The target is the bacterial toxin ParE1/3/4: MSVRGKRVVLRREAVRSIDDAVDHYLQEAGAAVALKFVAALEEAWRHLRDFPSTGALRYGAELTIPGLRFWPLNKFPYLVFYIEREDEVDVLLVLHGSRDIPASLQADA

The starting binder is a nanobody, numbered sequentially along its chain: DVQLQASGGGSVQAGGSLRLSCVASQNISSFFLMGWYRQVPGSQRERVALILTEAISYAGSVEGRFTISRDNAKNSIYLQMNNLKPEDSAVYYCRARGSGDYWGQGTQVTVSS

Computed backbone of the complex, before any changes:
């Protein structure tokens, strides 16, 4: 059975930022909250797989990163930064919304 | 307590293929992250291929040559490694993360030129 939508693919820095966020919630709020964060990621992946063009373009022009979009996690202050490719959704980073977004993206890009 | 058993390593000539398996002692649906890392002596353990919920992550050096897959019925993940190169030689470790973070004992892959 073929899967509809585009496969969501995570760069190394996106995986690292997710590991760090899960560690943060485990330490500060406990396992239940950490697992809700993971569920919010899963919900985001399903949405972006099917509707990759719905993310906001706010930072792309500022950072000269063509096609850069972001999608906010449900009920958590994290943003998923990604680029829609021809065959995949390329997730660059998952960042807390209070972070210096331009600096974080330029350091990793 | 979760046990991860990695297997399928071995020696192969450059250009060859191997398939790694990792079997979990419990239902793998309880892990949000599963996948493979590798390490050569004197280096840091590096990400090779991961499944994070529905998302996939490959190291750039293996993309197009390696494929990660999951079989929930067998509580297993696999790494199909094609067109192997000497620089792929390493101990390969499987990882599973849910409420805990678990690692297998590793399986050696050796690729000779």
């Amino acid at each position: 059975m073929s899967v509809r939508g585009k496969r969501v693919v995570l760069r190394r820095e996106a995986v690292r930022s997710i590991d760090d966020a899960v560690d943060h919630y485990l330490q500060e709020a406990g396992a239940a909250v950490a697992l809700k964060f993971v569920a919010a990621l899963e919900e985001a992946w399903r949405h972006l797989r099917d509707f990759p063009s719905t993310g906001a373009l706010r930072y792309g022009a500022e950072l000269t990163i063509p096609g850069l979009r972001f999608w906010p996690l449900n009920k958590f202050p994290y943003l998923v930064f990604y680029i829609e490719r021809e065959d995949e959704v390329d997730v660059l980073l998952v960042l807390h919304g209070s972070r210096d977004i331009p600096a974080s993206l330029q350091a990793d890009a | 307590d979760v046990q991860l058993q990695a297997s399928g390593g071995g020696s192969v000539q450059a250009g060859g293929s191997l398939r790694l398996s990792c079997v979990a002692s419990q239902n793998i649906s309880s892990f949000f992250l599963m996948g493979w890392y590798r390490q050569v002596p004197g280096s840091q353990r590096e990400r090779v291929a991961l499944i994070l919920t529905e998302a996939i992550s490959y190291a750039g050096s293996v993309e197009g040559r390696f494929t990660i897959s999951r079989d929930n019925a067998k509580n297993s993940i696999y790494l199909q490694m094609n067109n192997l190169k000497p620089e792929d030689s390493a101990v390969y470790y499987c990882r599973a993360r849910g409420s805990g973070d678990y690692w297998g004992q590793g399986t050696q892959v050796t690729v000779s030129s």

All structures and binding effects described here are computed, and none has been measured.

Does the mutant with A to G at position 55, in the binder's CDR2, show enhanced affinity over the starting design? No, predicted affinity is greatly diminished. The alanine nestles against the target's V8, L10 and W45, whereas glycine only grazes V8 and L10. The binder's L52 also loses the target's I18, and its T53 swaps a hydrogen bond to the target's W45 for one to E42. Removing the methyl group probably leaves a hydrophobic hollow unfilled and loosens the loop.

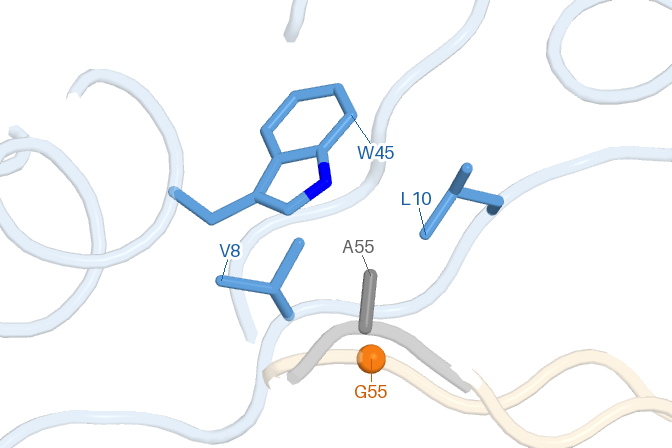
A to G at position 55 beside the target's V8, L10 and W45, with the old side chain gray, the new one orange and target residues blue. Here and below, any dashes link polar atoms that lie close in one sampled model; some don't hold up in repeat predictions, and the text doesn't count them.

Would R to Y at position 95, in CDR3, leave the binder holding the target any differently? Yes, more weakly, by prediction. The arginine forms a salt bridge with the target's helical D19, while tyrosine finds no lasting partner, and the binder's R97 slips off the target's V22. A neutral ring cannot supply the positive charge that this aspartate seems to favor.

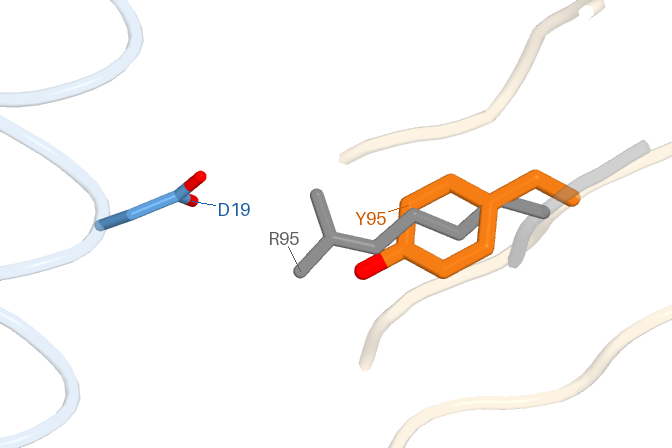
R to Y at position 95, with the target's D19.

Compared with the incumbent, still the starting design, does Y to V at position 58 improve binding? No, modelled binding declines. This CDR2 tyrosine only brushes the target's R7, and valine makes no persistent contact. The binder's framework R47 loses the target's R12, although its E54 gains a salt bridge to the target's R46. So faint a direct contact explains little; the ring may help support the binder's own shape.

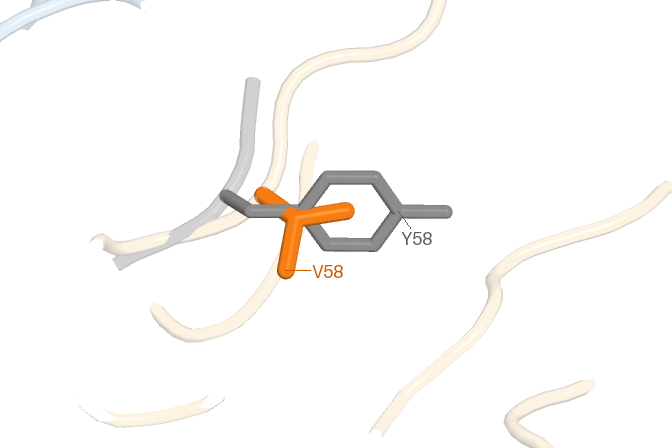
Y to V at position 58, with the old binder laid onto the new pose and no target residue close enough to draw.

Does I to L at position 56, in CDR2, enhance affinity over the incumbent? Yes, predicted affinity is enhanced, and this mutant becomes the incumbent. Either residue pairs its backbone with that of the target's strand at V8 and L10, as neighboring strands do in a sheet. The visible change lies nearby, where the binder's E54 gains a salt bridge to the target's R46. Leucine branches farther from the backbone and may let the loop settle better, though the contacts at 56 do not explain the gain.

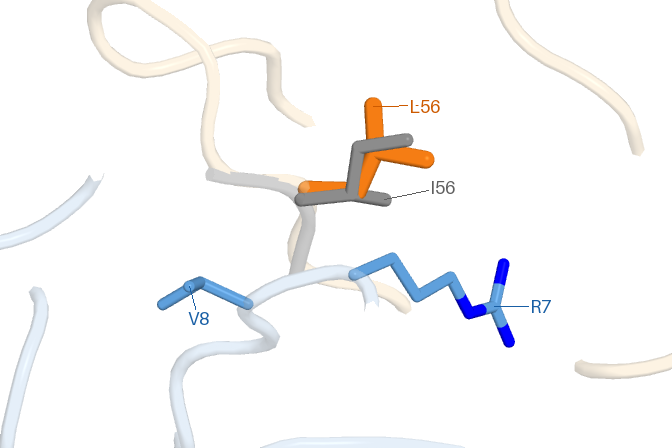
I to L at position 56, with the target's R7 and V8.

Would R to Y at position 97, in CDR3, change how the binder holds the target? Yes, it is expected to bind far more weakly. The arginine makes salt bridges with the target's D19 and D23, hydrogen-bonds to the backbone of D19 and lies against V22. The mutant cannot be placed reliably, so its contacts are unknown. Arginine's long stem and charged tip appear well matched to a helix that mixes hydrophobic and acidic residues.

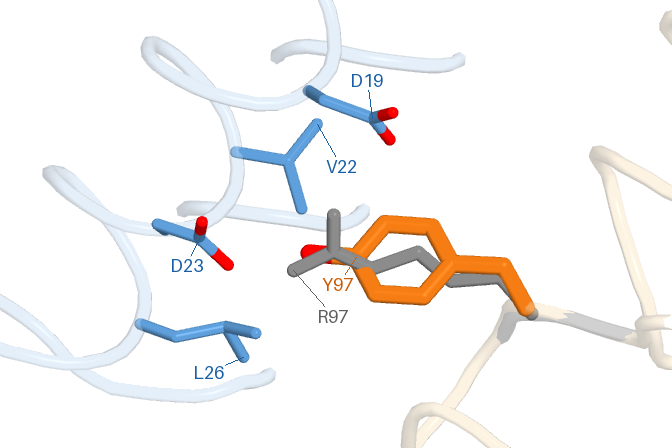
R to Y at position 97, laid onto the earlier design's pose, with the target's D19, V22, D23 and L26.

Set against the incumbent, does L to V at position 56 improve binding? No, computed binding declines. Valine keeps the backbone pairing with the target's V8 and L10 and adds contact with R7. However, the binder's T53 loses its hydrogen bond to the target's W45, and its E54 loses the salt bridge to the target's R46. Valine, like isoleucine, branches right beside the backbone, a shape that may suit this spot less well than leucine's.

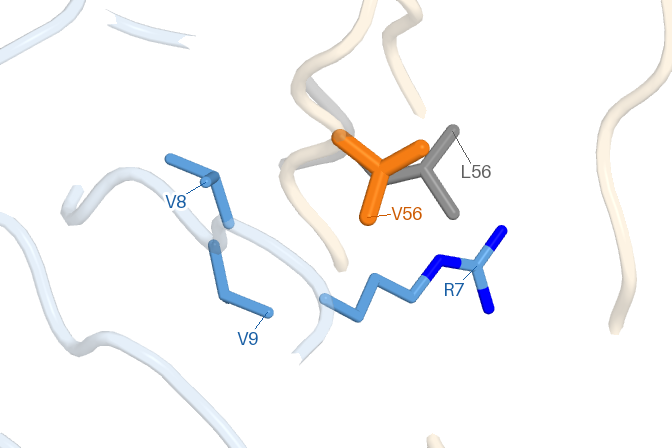
L to V at position 56, with the target's R7, V8 and V9.

Does the mutant with S to A at position 57, in CDR2, show enhanced affinity? No, predicted affinity is sharply diminished. The serine rests against the target's L10 and hydrogen-bonds to its backbone, while the alanine mutant yields no dependable model of the complex. The two side chains differ only by a hydroxyl, which suggests that this small polar group helps fasten CDR2 to the target's strand.

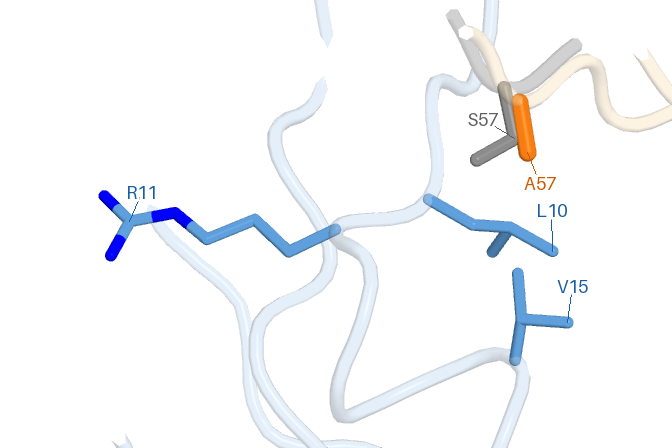
S to A at position 57, with the target's L10, R11 and V15.

Would T to K at position 53, also in CDR2, make the binder bind any differently? No, essentially no differently in the prediction, so the incumbent stays. Threonine touches the target's E42 and hydrogen-bonds to W45. Lysine gives up that hydrogen bond, forms a salt bridge with E42 and reaches the target's V38. The exchange seems to be even, a reminder that a new charge pair need not be a net gain.

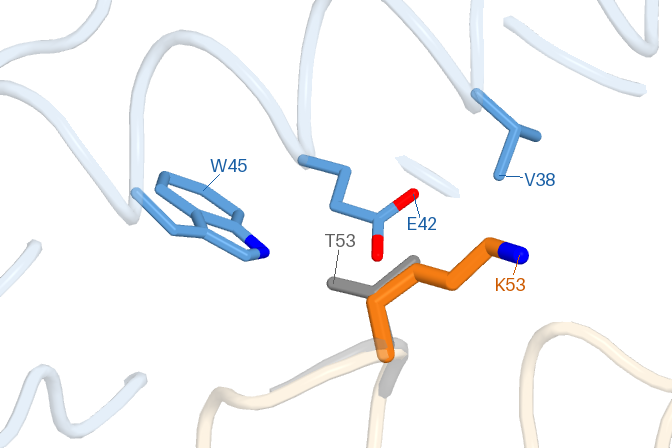
T to K at position 53, with the target's V38, E42 and W45.

Do L to F at position 50 and L to I at position 52, made together in CDR2, improve on the incumbent? No, modelled binding declines. The binder's L50 leans on the target's V15, a contact that phenylalanine fails to keep. I52 retains the target's L10 and I18, adds V15 and makes a backbone hydrogen bond to W45. Elsewhere, the binder's R47 gains a salt bridge to the target's D19, its E54 loses the one to R46, and its E63 parts from the target's similarly charged E88. The bulky ring may fit poorly, but the two mutations cannot be judged separately.

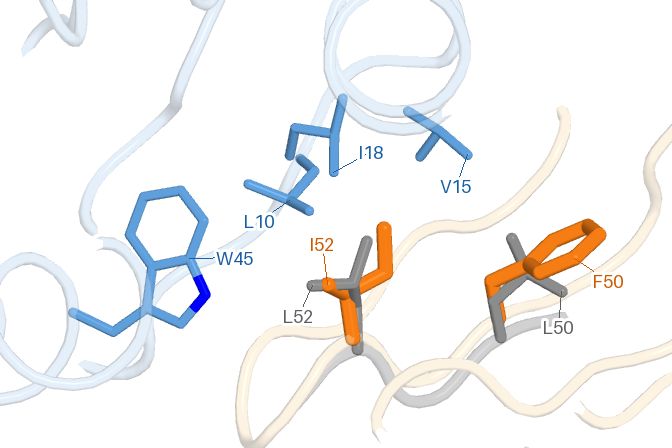
L to F at position 50 and L to I at position 52, with the target's L10, V15, I18 and W45.

Does S to T at position 99, in CDR3, enhance affinity over the incumbent? Yes, computed affinity is enhanced, and T99 joins L56 in the new incumbent. Serine merely skims the target's L26 and A31, whereas threonine sits against L26 and L35. Its extra methyl group plausibly fills out this hydrophobic patch. CDR2 shifts too: L52 leaves the target's I18, T53 moves its hydrogen bond from the target's W45 to E42, and E54 touches the target's R46 without a salt bridge. That bridge is evidently not required for a gain.

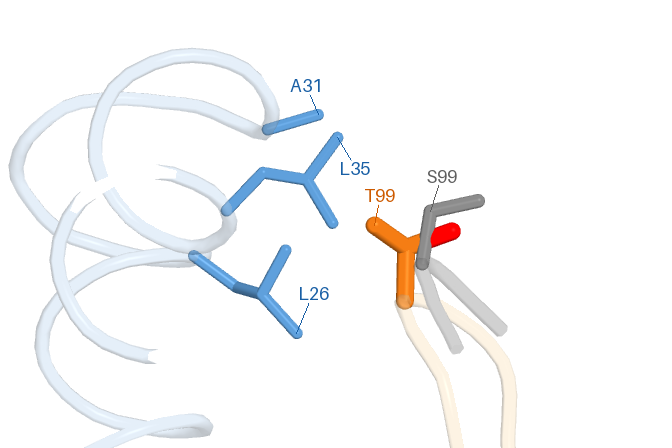
S to T at position 99, with the target's L26, A31 and L35.

Would M to L at position 34, in CDR1, together with L to V at position 52 alter binding? Yes, the binder is predicted to bind more strongly, and both mutations are carried forward. Neither residue at 34 has a stable contact with the target. V52 keeps the target's L10 and adds a backbone hydrogen bond to W45. The binder's T53 returns its hydrogen bond from the target's E42 to W45, and its A55 gains contact with L10, although its E54 trades snug contact with the target's R46 for closeness to the acidic E42. The smaller valine may seat the loop better, but the credit belongs to the pair.

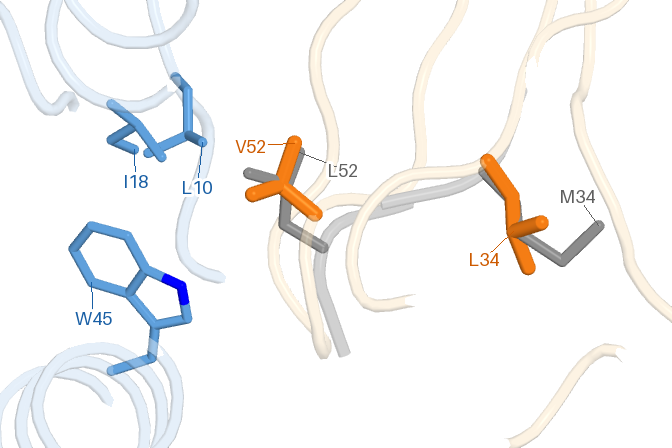
M to L at position 34 and L to V at position 52, with the target's L10, I18 and W45.

Compared with this incumbent, does E to D at position 54, in CDR2, improve binding? No, predicted binding is on a par, and glutamate stays. It forms salt bridges with the target's R46 and R49, while the shorter aspartate reaches only R49. Both lie near the target's negatively charged E42. The bridge to R46 again appears dispensable.

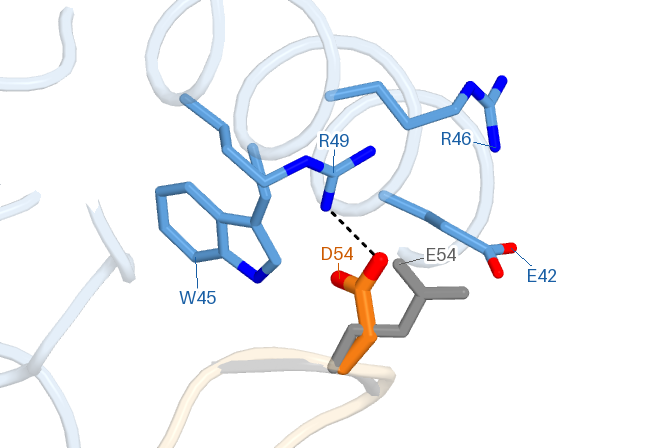
E to D at position 54, with the target's E42, W45, R46 and R49.

Does the mutant with V to L at position 52 and L to I at position 56 show enhanced affinity? No, modelled affinity is diminished. Both mutations restore starting residues. L52 touches the target's I18 as well as L10 but loses the backbone hydrogen bond to W45. I56 keeps the strand pairing, and the binder's E54 settles against the target's R46. The decline agrees with the earlier preference for leucine at 56, so it cannot establish the value of V52 alone.

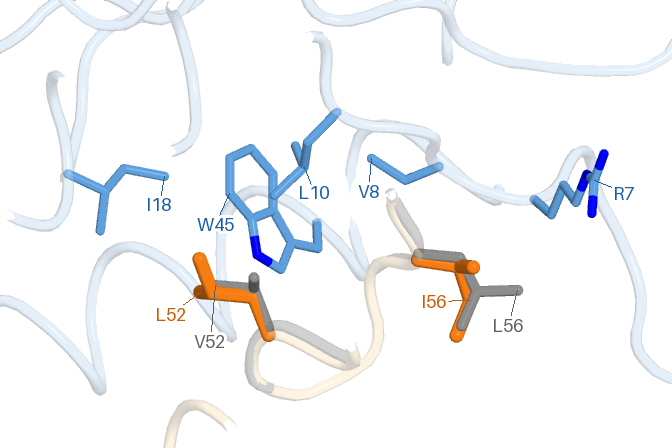
V to L at position 52 and L to I at position 56, with the target's R7, V8, L10, I18 and W45.

Would S to E at position 57 leave the binder binding any differently from the incumbent? Yes, far more weakly, according to the prediction. Glutamate spreads across the target's L10, R12 and V15, and the binder's V52 gains the target's V15 and I18, but serine's hydrogen bond to the L10 backbone is gone. Since the smaller alanine also fares badly, the missing hydroxyl is the likeliest common cause.

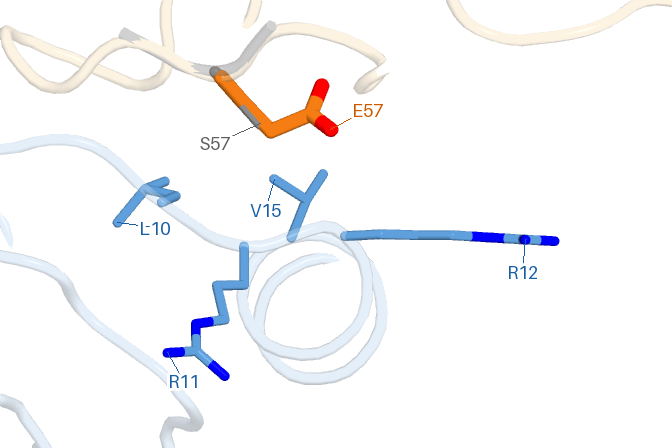
S to E at position 57, with the target's L10, R11, R12 and V15.

Relative to the incumbent, does R to N at position 95 improve binding? No, computed binding declines steeply. Short, neutral asparagine loses the salt bridge to the target's D19 and gains no partner of its own. The binder's R97 also loses the target's V22 and D19 backbone, and its T99 loses the target's L35, while its V52 gains I18. As with tyrosine here, the damage spreads, suggesting that R95 helps position the rest of CDR3.

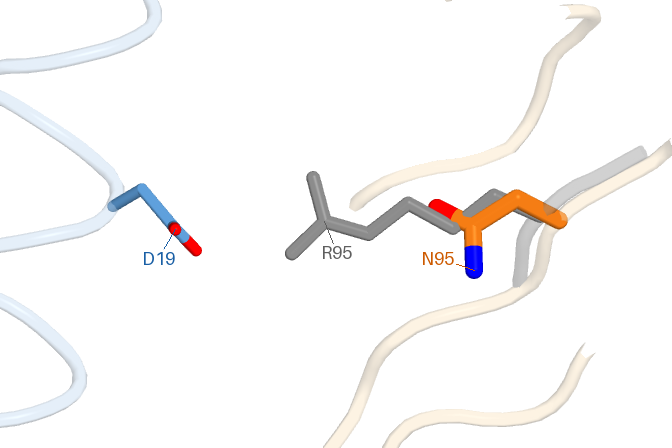
R to N at position 95, with the target's D19.

Do F to I at position 32, in CDR1, and L to E at position 56 together enhance affinity? No, predicted affinity is greatly diminished. Isoleucine touches the target's V22 and V38 just as phenylalanine does, and glutamate preserves the backbone pairing with V8 and L10. The binder's R97 loses its hydrogen bond to the target's D19 backbone, while its V52 gains I18. These modest changes hardly explain so large a drop. Less hydrophobic bulk at 32, a charge at 56, or both could be responsible.

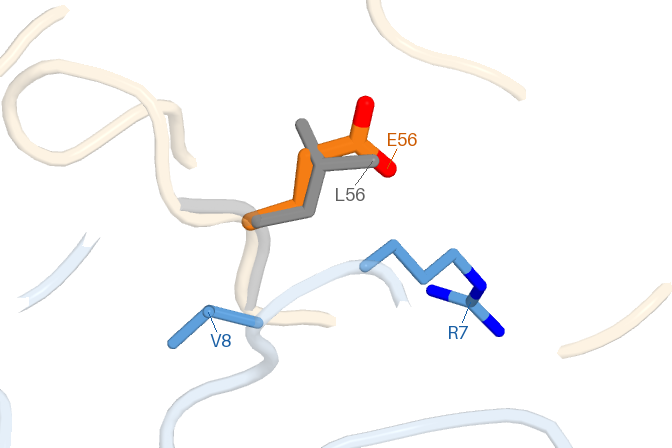
L to E at position 56, one of the two mutations, with the target's R7 and V8.

Would F to I at position 32 combined with R to L at position 95 change binding? Yes, the binder is expected to bind far more weakly. In the incumbent, F32 covers the target's V22 and V38, and R95 pairs with the target's D19; the mutant's placement is too uncertain to read contacts from. Losing the charge at 95 probably contributes, given the other replacements there, so the cost of I32 remains unknown.

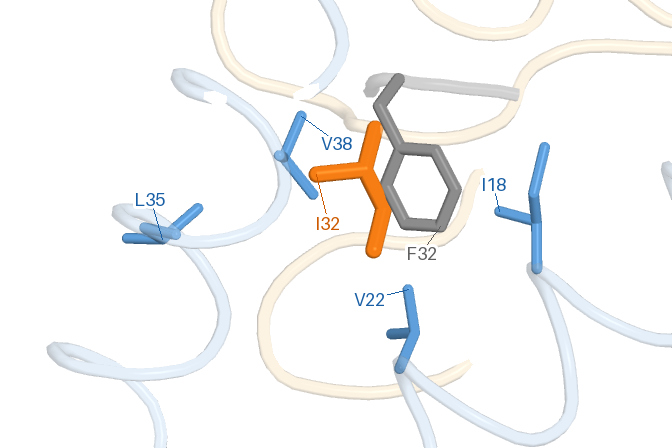
F to I at position 32, one of the two mutations, with the target's I18, V22, L35 and V38.

The best design overall carries M to L at position 34, L to V at position 52, I to L at position 56 and S to T at position 99. It is predicted to bind far better than the starting design, and its interface is modelled with confidence.

Its sequence is: DVQLQASGGGSVQAGGSLRLSCVASQNISSFFLLGWYRQVPGSQRERVALIVTEALSYAGSVEGRFTISRDNAKNSIYLQMNNLKPEDSAVYYCRARGTGDYWGQGTQVTVSS

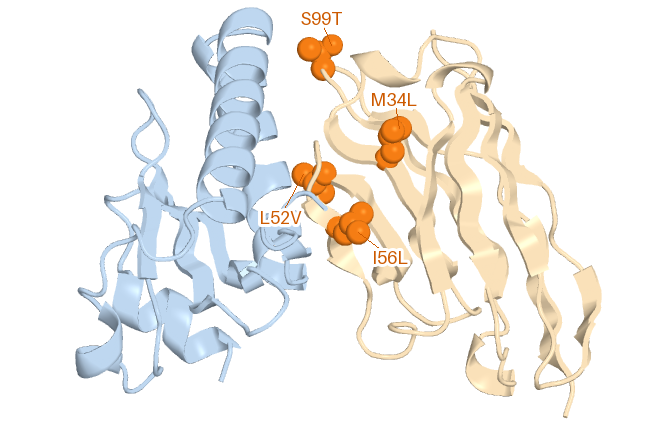
The whole final complex, with the target pale blue, the binder pale orange and the side chains that differ from the start as orange spheres.

Along the target's strand at V8 and L10, the predictions favor a CDR2 that pairs backbone to backbone, with alanine at binder position 55, leucine at 56 and serine's hydroxyl at 57. The binder's Y58 is also worth keeping, despite its scant contact. On the helix bearing the target's D19 and D23, they favor the long, positive side chains of arginine at binder positions 95 and 97.

The target's hydrophobic patches suit threonine at binder position 99, against L26, A31 and L35. The best design also sets F32 against the target's V22 and V38, L50 against V15, and V52 against L10, with L34 making no steady contact, though these choices are tested only in pairs. There is more freedom at binder position 53, where threonine and lysine do about equally well, and at 54, where either acidic residue pairs with the target's R49.

The predictions argue against neutral replacements for either CDR3 arginine, glycine at 55, valine or isoleucine at 56, and losing the hydroxyl at 57. They do not reward extra contacts that come at the expense of these anchors.